# Substitutions in a minibinder against a peptidase M13 domain protein

The target is a vertebrate peptidase M13 C-terminal domain-containing protein.

Target sequence: GRKYDKHGNLHQWWSNTSIARFSEKSQCMIEQYNNYYWKEAQLPLKGKRTLGENIADSGGVREAFRAYRKWIKDSRGGQEEPLLPGLNLTHNQLFFISYAHVRCQAHRPGEARQMVLVGAHSPPEFRVLGSMSNFPEFARAFQCAEGTTMNRGQAGVPRLV

Starting binder: NATEIFIRILRKIIESSKPDSSAIQLLKRGLKELEEVKGDEEEAEKRRKEVLKILKYEVFFGN

Here is the predicted structure of the unmutated complex.
């Protein structure tokens, strides 16, 4: 946020470093989504067109994860490991798989090409891949090496938004 | 179509994750089952829900 003080001077409560980091991460996110290719449309995405919604998707997965962790804390004592011997997924891993599944069931009728060319949102596949690949808790849950498809590292914007 | 998208997402998660973990082996089995019904969206939807139900059951009600 920025405000003018009573003398008309710009009163910036965001540091210049924070503004620069947000701009860098926004540009990285644009490039990230530009490099996604959607098979159904036979087109790469237009990351600048969808940037605002892609940022919102990153915040959305973070808030959903926070709510899920609160539910576990209130209901199951906050355990991070499998609850019983033989279980193959942690709670966090299950959260992310379920999150992906729910988004794939979202109904998006219409033409795939038009979604890419004029849509405000990324196609469902990349709403999931993009948001999770920029979320450090996802990479932690699956132990993804930095720089892989699902752990973009410094491209994360959610810290500032 | 939704099943194909989910298959591609699972594949990316598996490829980026630490190999040979119990979690990744479970995801690979689910992926294999979904690949078998790819192209039959009605059956694939049933199978996706069954796979996810089993995953949730293992976490909450399994051993």

All structures and changes in binding described here are predictions, not measurements.

## R8->Q/E45->V/N63->L

This mutant underperforms the starting design in silico, so the start remains the incumbent, the best design so far. Binder R8 forms salt bridges with target E40 and E125, whereas neutral Q8 only rests against E125. Losing that charge pairing plausibly outweighs L63's new contact with target W71. Position 45 makes no lasting contact either way.

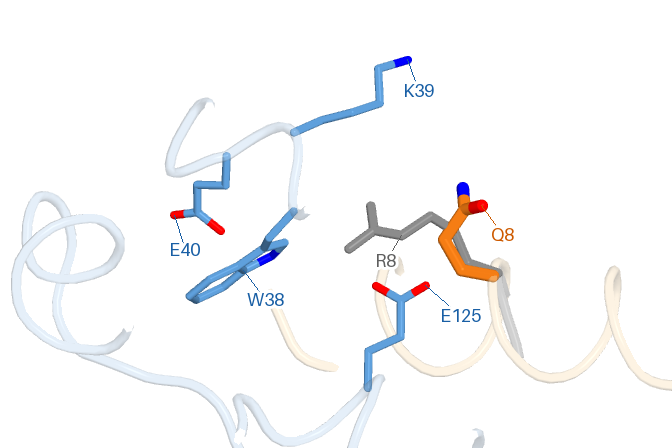
R8->Q near target K39, E40 and E125, with the old side chain gray, the new one orange and target residues blue. The close-ups each come from a single predicted structure, whose polar contacts are dashed; the discussion ignores those that don't recur across predictions.

## I13->Y/S17->Y/F60->W

The mutant underperforms badly in silico and yields no reliable complex. In the incumbent, binder I13 lies against target F138 and F142, S17 against F142, and F60 against W71. Every replacement is larger, so crowding is a possible cause.

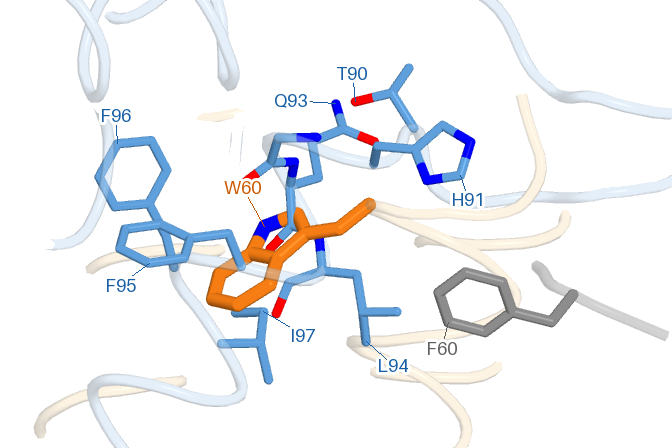
F60->W, overlaid on the earlier pose, near target H91, L94 and I97.

## L52->K/K56->E/V59->S

In silico, the incumbent outperforms this mutant. Binder K52 still meets target H101, but E56 gives up target L94, and small, polar S59 leaves the valine's site on L89, H91 and L94. Helix 3 probably suffers from losing this largely nonpolar packing.

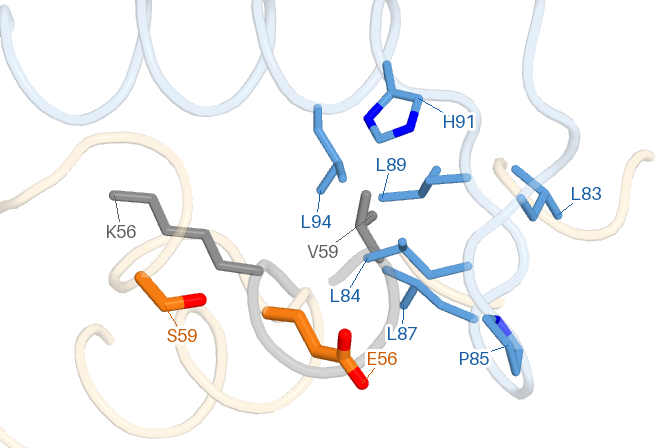
K56->E/V59->S near target L89, H91 and L94.

## K18->P/L52->F/E58->N

This mutant outperforms the incumbent in silico and replaces it. Where binder L52 reaches only target H101, the broader F52 also covers I97 and S98. Binder P18 keeps its contact with target Q143 but, lacking an amide hydrogen, cannot donate a backbone hydrogen bond. Its bond to target F142 disappears, and binder S17 forms one instead. Binder N58 only grazes target N88. The gain belongs to the set as a whole.

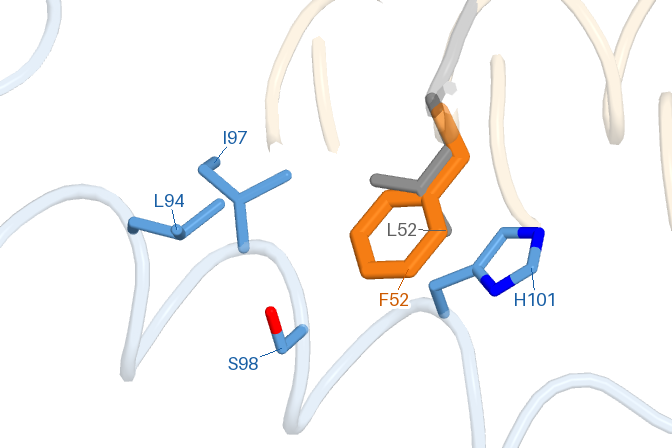
L52->F beside target I97, S98 and H101.

## F6->M/R29->H/R48->N

Here the mutant underperforms in silico. Binder F6 spans target I97, A100, H101 and C104, while M6 retains only A100 and H101, suggesting that a flexible chain fills this surface less well than a ring. Binder N48 preserves the hydrogen bond to H101 without arginine's packing, and H29 loses a faint contact with target L87.

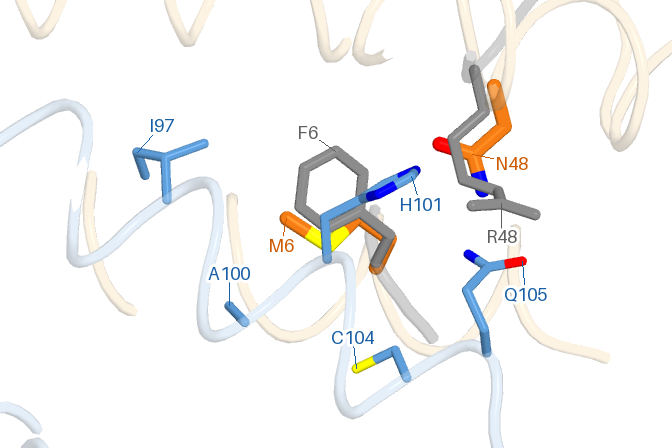
F6->M/R48->N near target I97, A100, H101 and C104.

## I5->T/L10->F/K12->D

The incumbent again outperforms the mutant in silico. Binder F10 gains packing on target I97 and A100, but D12 loses the lysine's contact with target L129. Binder T5 still meets target C104 and E125, with less nonpolar surface to offer. The contacts single out no cause.

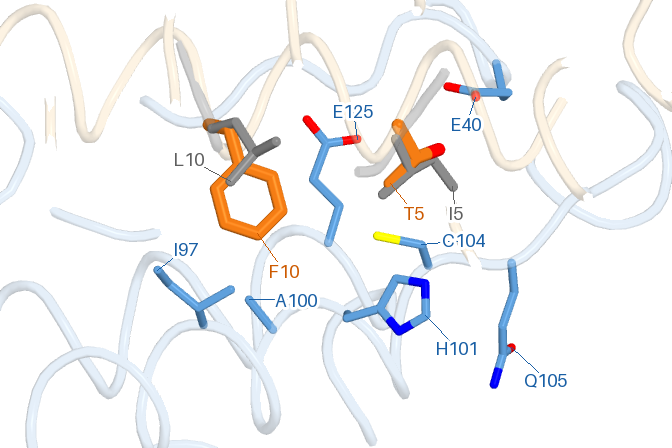
I5->T/L10->F near target I97, A100, C104 and E125.

## F52->L/Y57->F/N58->S

In silico this is a tie, and the incumbent stays. Returning binder position 52 to leucine gives up target I97 and S98, while positions 57 and 58 have little or no target contact. The aromatic ring at 52 thus appears dispensable in this combination.

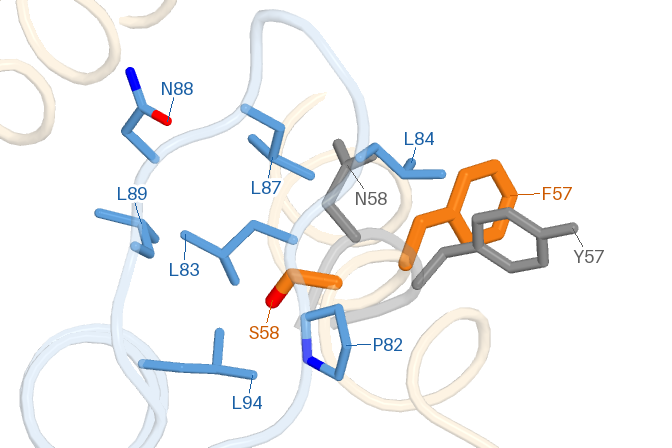
Y57->F/N58->S near target L87, N88 and L89.

## A23->P/L26->G/Y57->R

The mutant underperforms in silico by a wide margin, and its pose shifts. Binder L26 sits against target L87 and L89, which glycine, having no side chain, cannot cover. Binder P23 meets target Q93, and R57 stays off the interface. Lost packing is a likely cause, and glycine and proline may also destabilize helix 2.

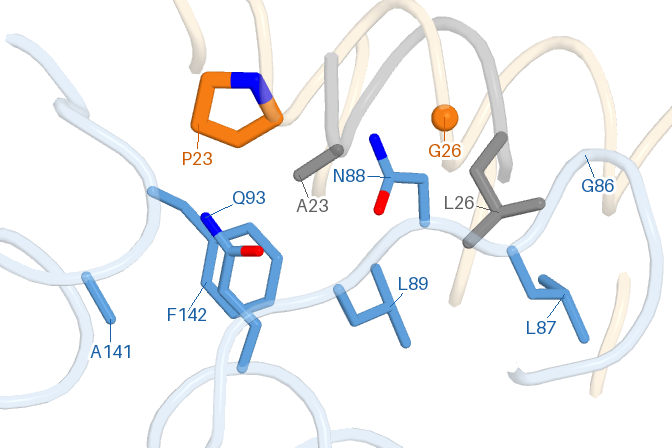
A23->P/L26->G near target L87, L89 and Q93.

## R8->K/A23->L/F52->L

This mutant roughly matches the incumbent in silico and is not adopted. Although the pose shifts, binder K8 preserves the salt bridges to target E40 and E125, suggesting that either positive side chain serves. Binder L23 gains packing on target Q93, while L52 again reaches only H101.

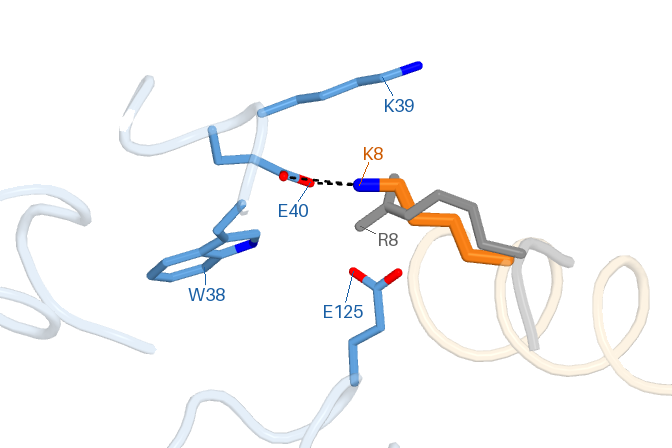
R8->K near target K39, E40 and E125.

## I9->F/R29->V/N58->V

In silico, the mutant underperforms severely. Binder I9 fits against target E125, V128 and L129. F9 leaves E125 and extends to A100, M132, F138 and M150, but the pose moves, separating binder L27 from target I97 and breaking binder R48's hydrogen bond to target H101. The ring may be too bulky for the original fit. Binder V58 gains target L94, and V29 makes no lasting contact.

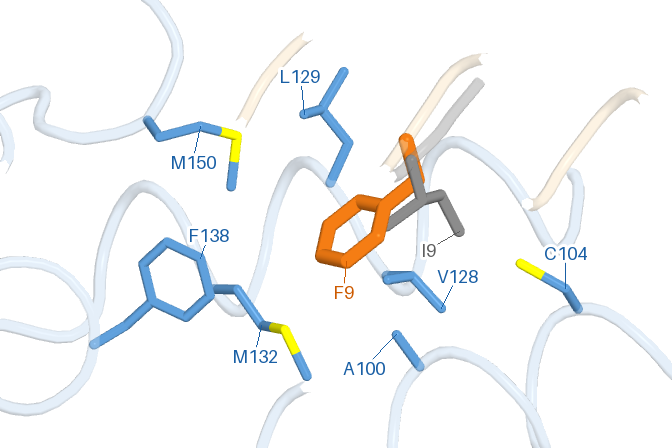
I9->F among target V128, L129, M132 and F138.

## A2->S/A23->N/I24->T

This combination underperforms in silico. Binder N23 adds hydrogen bonds to target Q93 and the backbone of N88 and L89, while S2 stays on target C104. However, binder T24 no longer brushes target F142, S17 loses its bond to that residue, and L27 moves from target I97 to F142. The new hydrogen bonds may merely replace ones made with water.

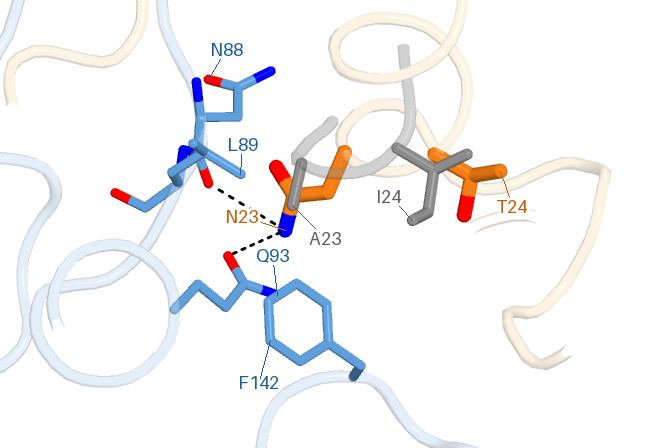
A23->N/I24->T near target N88, L89, Q93 and F142.

## L55->E/V59->M/G62->A

The mutant runs about level with the incumbent in silico and is set aside. Binder E55 and M59 abandon their predecessors' contacts around target L89, and A62 only skims target R103. In a shifted pose, binder K53 meets target L84 and binder I54 meets target S98, which may compensate.

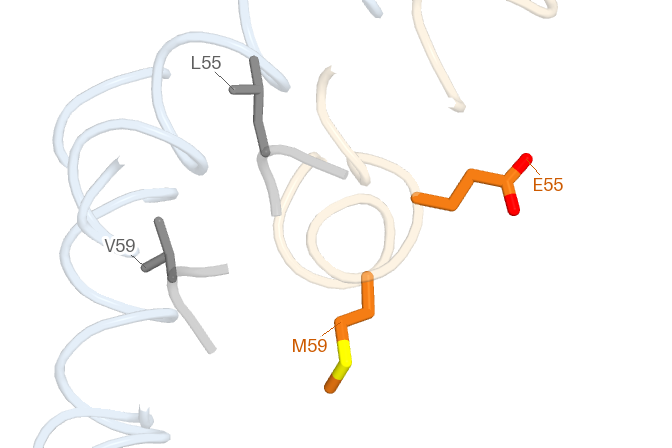
L55->E/V59->M, with the old binder overlaid on the new pose and no target residue close enough to draw.

## A23->L/Y57->K/N58->T

This mutant underperforms the incumbent in silico. Binder L23 rests on target Q93, as it does in the earlier tie, while K57 and T58 make no lasting contact. Binder L26 and L55 both lose target L89, a possible cost, though the direct contacts do not show which substitution is responsible.

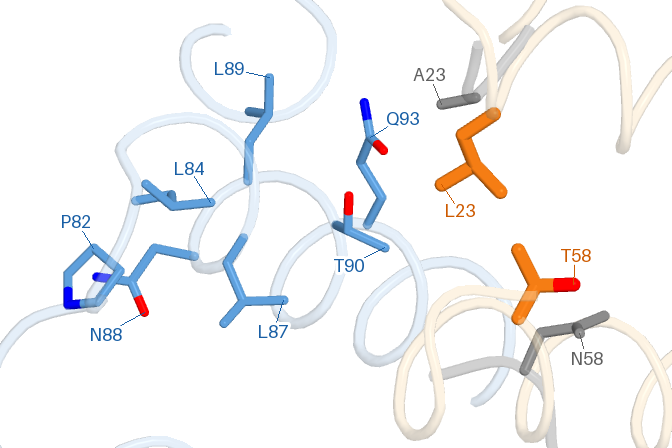
A23->L/N58->T near target N88, L89 and Q93.

## R29->E/F52->E/Y57->F

The incumbent outperforms this mutant in silico. Binder E52 hydrogen-bonds to target H101 but leaves I97 and S98, and binder R48 loses its own bond to H101 as the pose shifts. Since leucine is tolerated at 52, charge may matter more than the missing ring. Binder E29 and F57 have no persistent target partner.

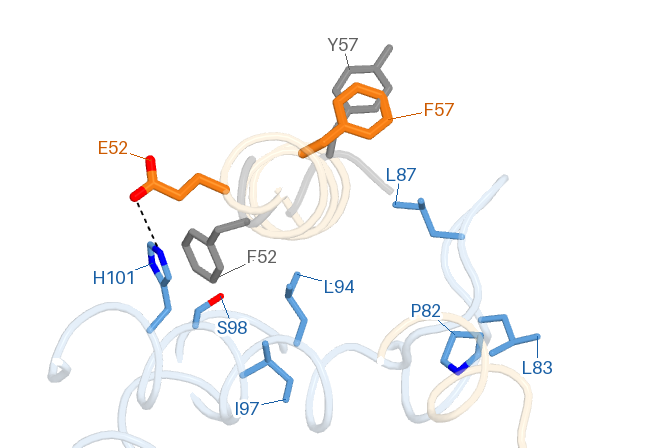
F52->E/Y57->F near target I97, S98 and H101.

## A2->S/K12->A/G62->N

The mutant outperforms the incumbent in silico and takes its place. Binder A12 keeps target M150 while giving up L129 and T149. Nearby, binder I13 gains M150 and S16 forms a backbone hydrogen bond with target A145. Both gains also appear in the unsuccessful D12 mutant, so they cannot explain the result alone. Binder S2 stays on target C104, and N62 is off the interface.

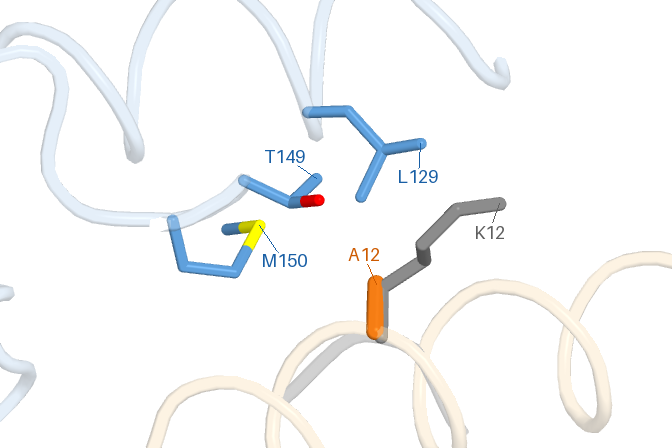
K12->A near target L129, T149 and M150.

## I9->D/L10->M/I13->F

This mutant underperforms drastically in silico, with no dependable pose. In the incumbent, binder I9 contacts target A100, V128 and L129, I13 contacts F138, F142 and M150, and L10 just reaches I97. Aspartate would bury a charge in a hydrophobic patch, and phenylalanine may overfill the neighboring site.

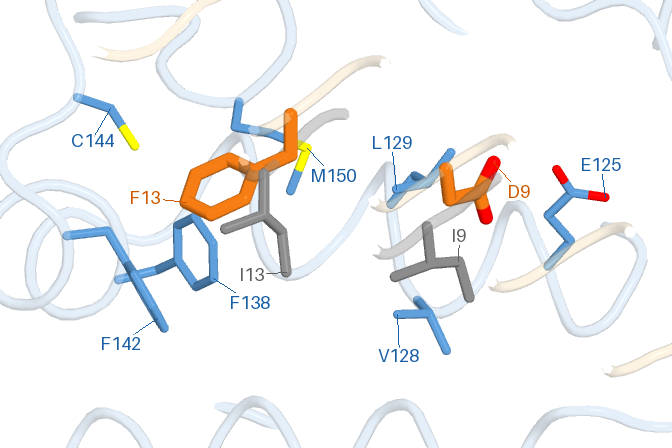
I9->D/I13->F, overlaid on the earlier pose, near target V128, L129, F138 and F142.

## I5->M/L55->F/F61->N

In silico, this mutant outperforms the incumbent and is carried forward. The longer binder M5 adds target P124 to isoleucine's contacts with C104 and E125. Binder F55 settles on target I97, which leucine only grazes, and V59 regains target H91. Binder N61 replaces a hydrophobic residue that has no lasting target contact. Fuller packing is a reasonable explanation, though no substitution is tested alone.

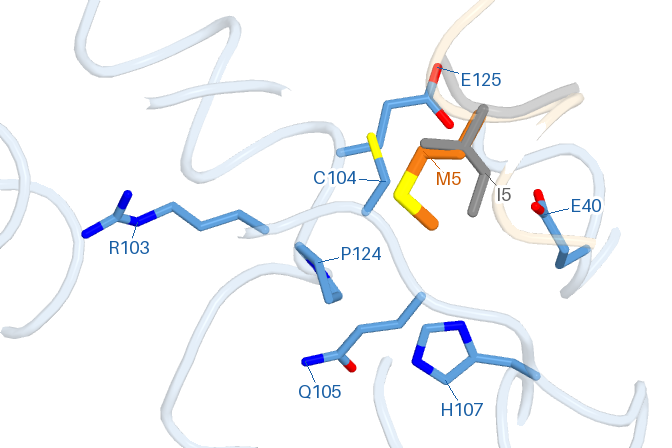
I5->M beside target C104, P124 and E125.

## I9->H/I24->F/F52->Q

The incumbent far outperforms this mutant in silico, and no trustworthy complex emerges. Histidine brings a polar ring to binder I9's site on target A100, V128 and L129. Binder Q52 replaces the ring that covers target I97, S98 and H101, and F24 adds bulk near target F142. Position 9 is a suspect, since every mutant altering it fares very poorly.

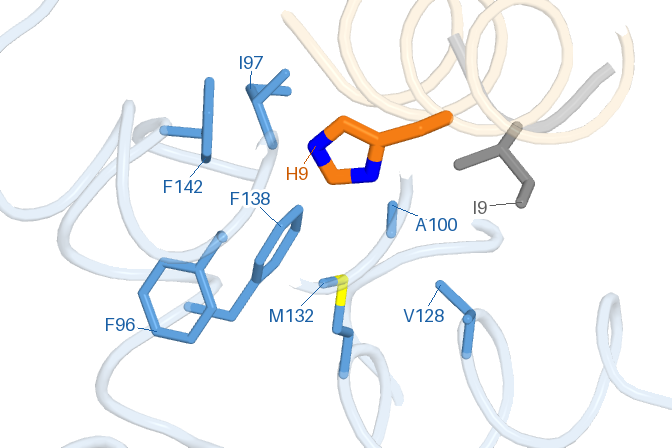
I9->H, overlaid on the earlier pose, near target A100, V128 and F138.

## A12->Q/S17->F/A23->T

This mutant underperforms heavily in silico. Binder Q12 adds contact with target L129, but F17 trades serine's hydrogen bond to the target F142 backbone for packing. Binder T23 bonds to target Q93, while binder positions 22 and 23 lose their bonds to the target N88 backbone. These lost backbone anchors may account for the decline.

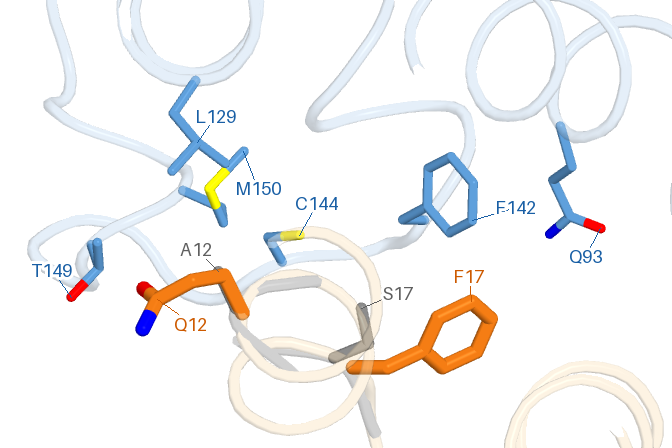
A12->Q/S17->F near target L129, F142 and M150.

## The final design

The best design combines K18->P/L52->F/E58->N, A2->S/K12->A/G62->N and I5->M/L55->F/F61->N. It far outperforms the start in silico, with a confidently predicted interface.

Final binder: NSTEMFIRILRAIIESSPPDSSAIQLLKRGLKELEEVKGDEEEAEKRRKEVFKIFKYNVFNNN

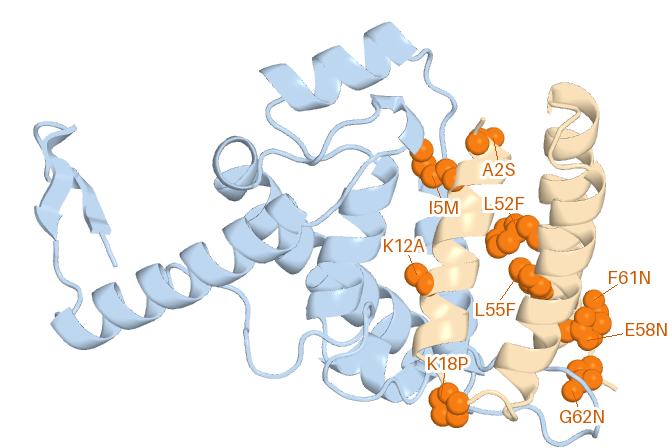
The final complex, with the target pale blue, the binder pale orange and side chains that differ from the start as orange spheres.

## What the predictions favor

Because substitutions come in groups, these preferences are inferences. On binder helix 1, the predictions favor isoleucine at 9 against target A100, V128 and L129, and at 13 against target F138 and F142. Mutants with rings at either position, or a charge at 9, fare far worse. Binder F6 and M5 cover the surface around target C104, a positive residue at 8 pairs with target E40 and E125, and alanine suffices at 12 beside target M150.

Small binder residues at 16, 17, 22 and 23 hydrogen-bond to the target backbone at M150, F142 and N88. Aromatic bulk at 17 is best avoided, and enlarging 23 brings no predicted gain. Binder L26 supplies nonpolar cover for target L87 and L89, and L27 for I97.

On binder helix 3, the predictions favor R48 and phenylalanine or leucine at 52 against target H101, with no charge at 52. Binder F55 and V59 extend the packing to target I97, H91 and L94, although this end tolerates some rearrangement. Throughout, added contacts are a poor guide when they displace the packing and backbone bonds already in place.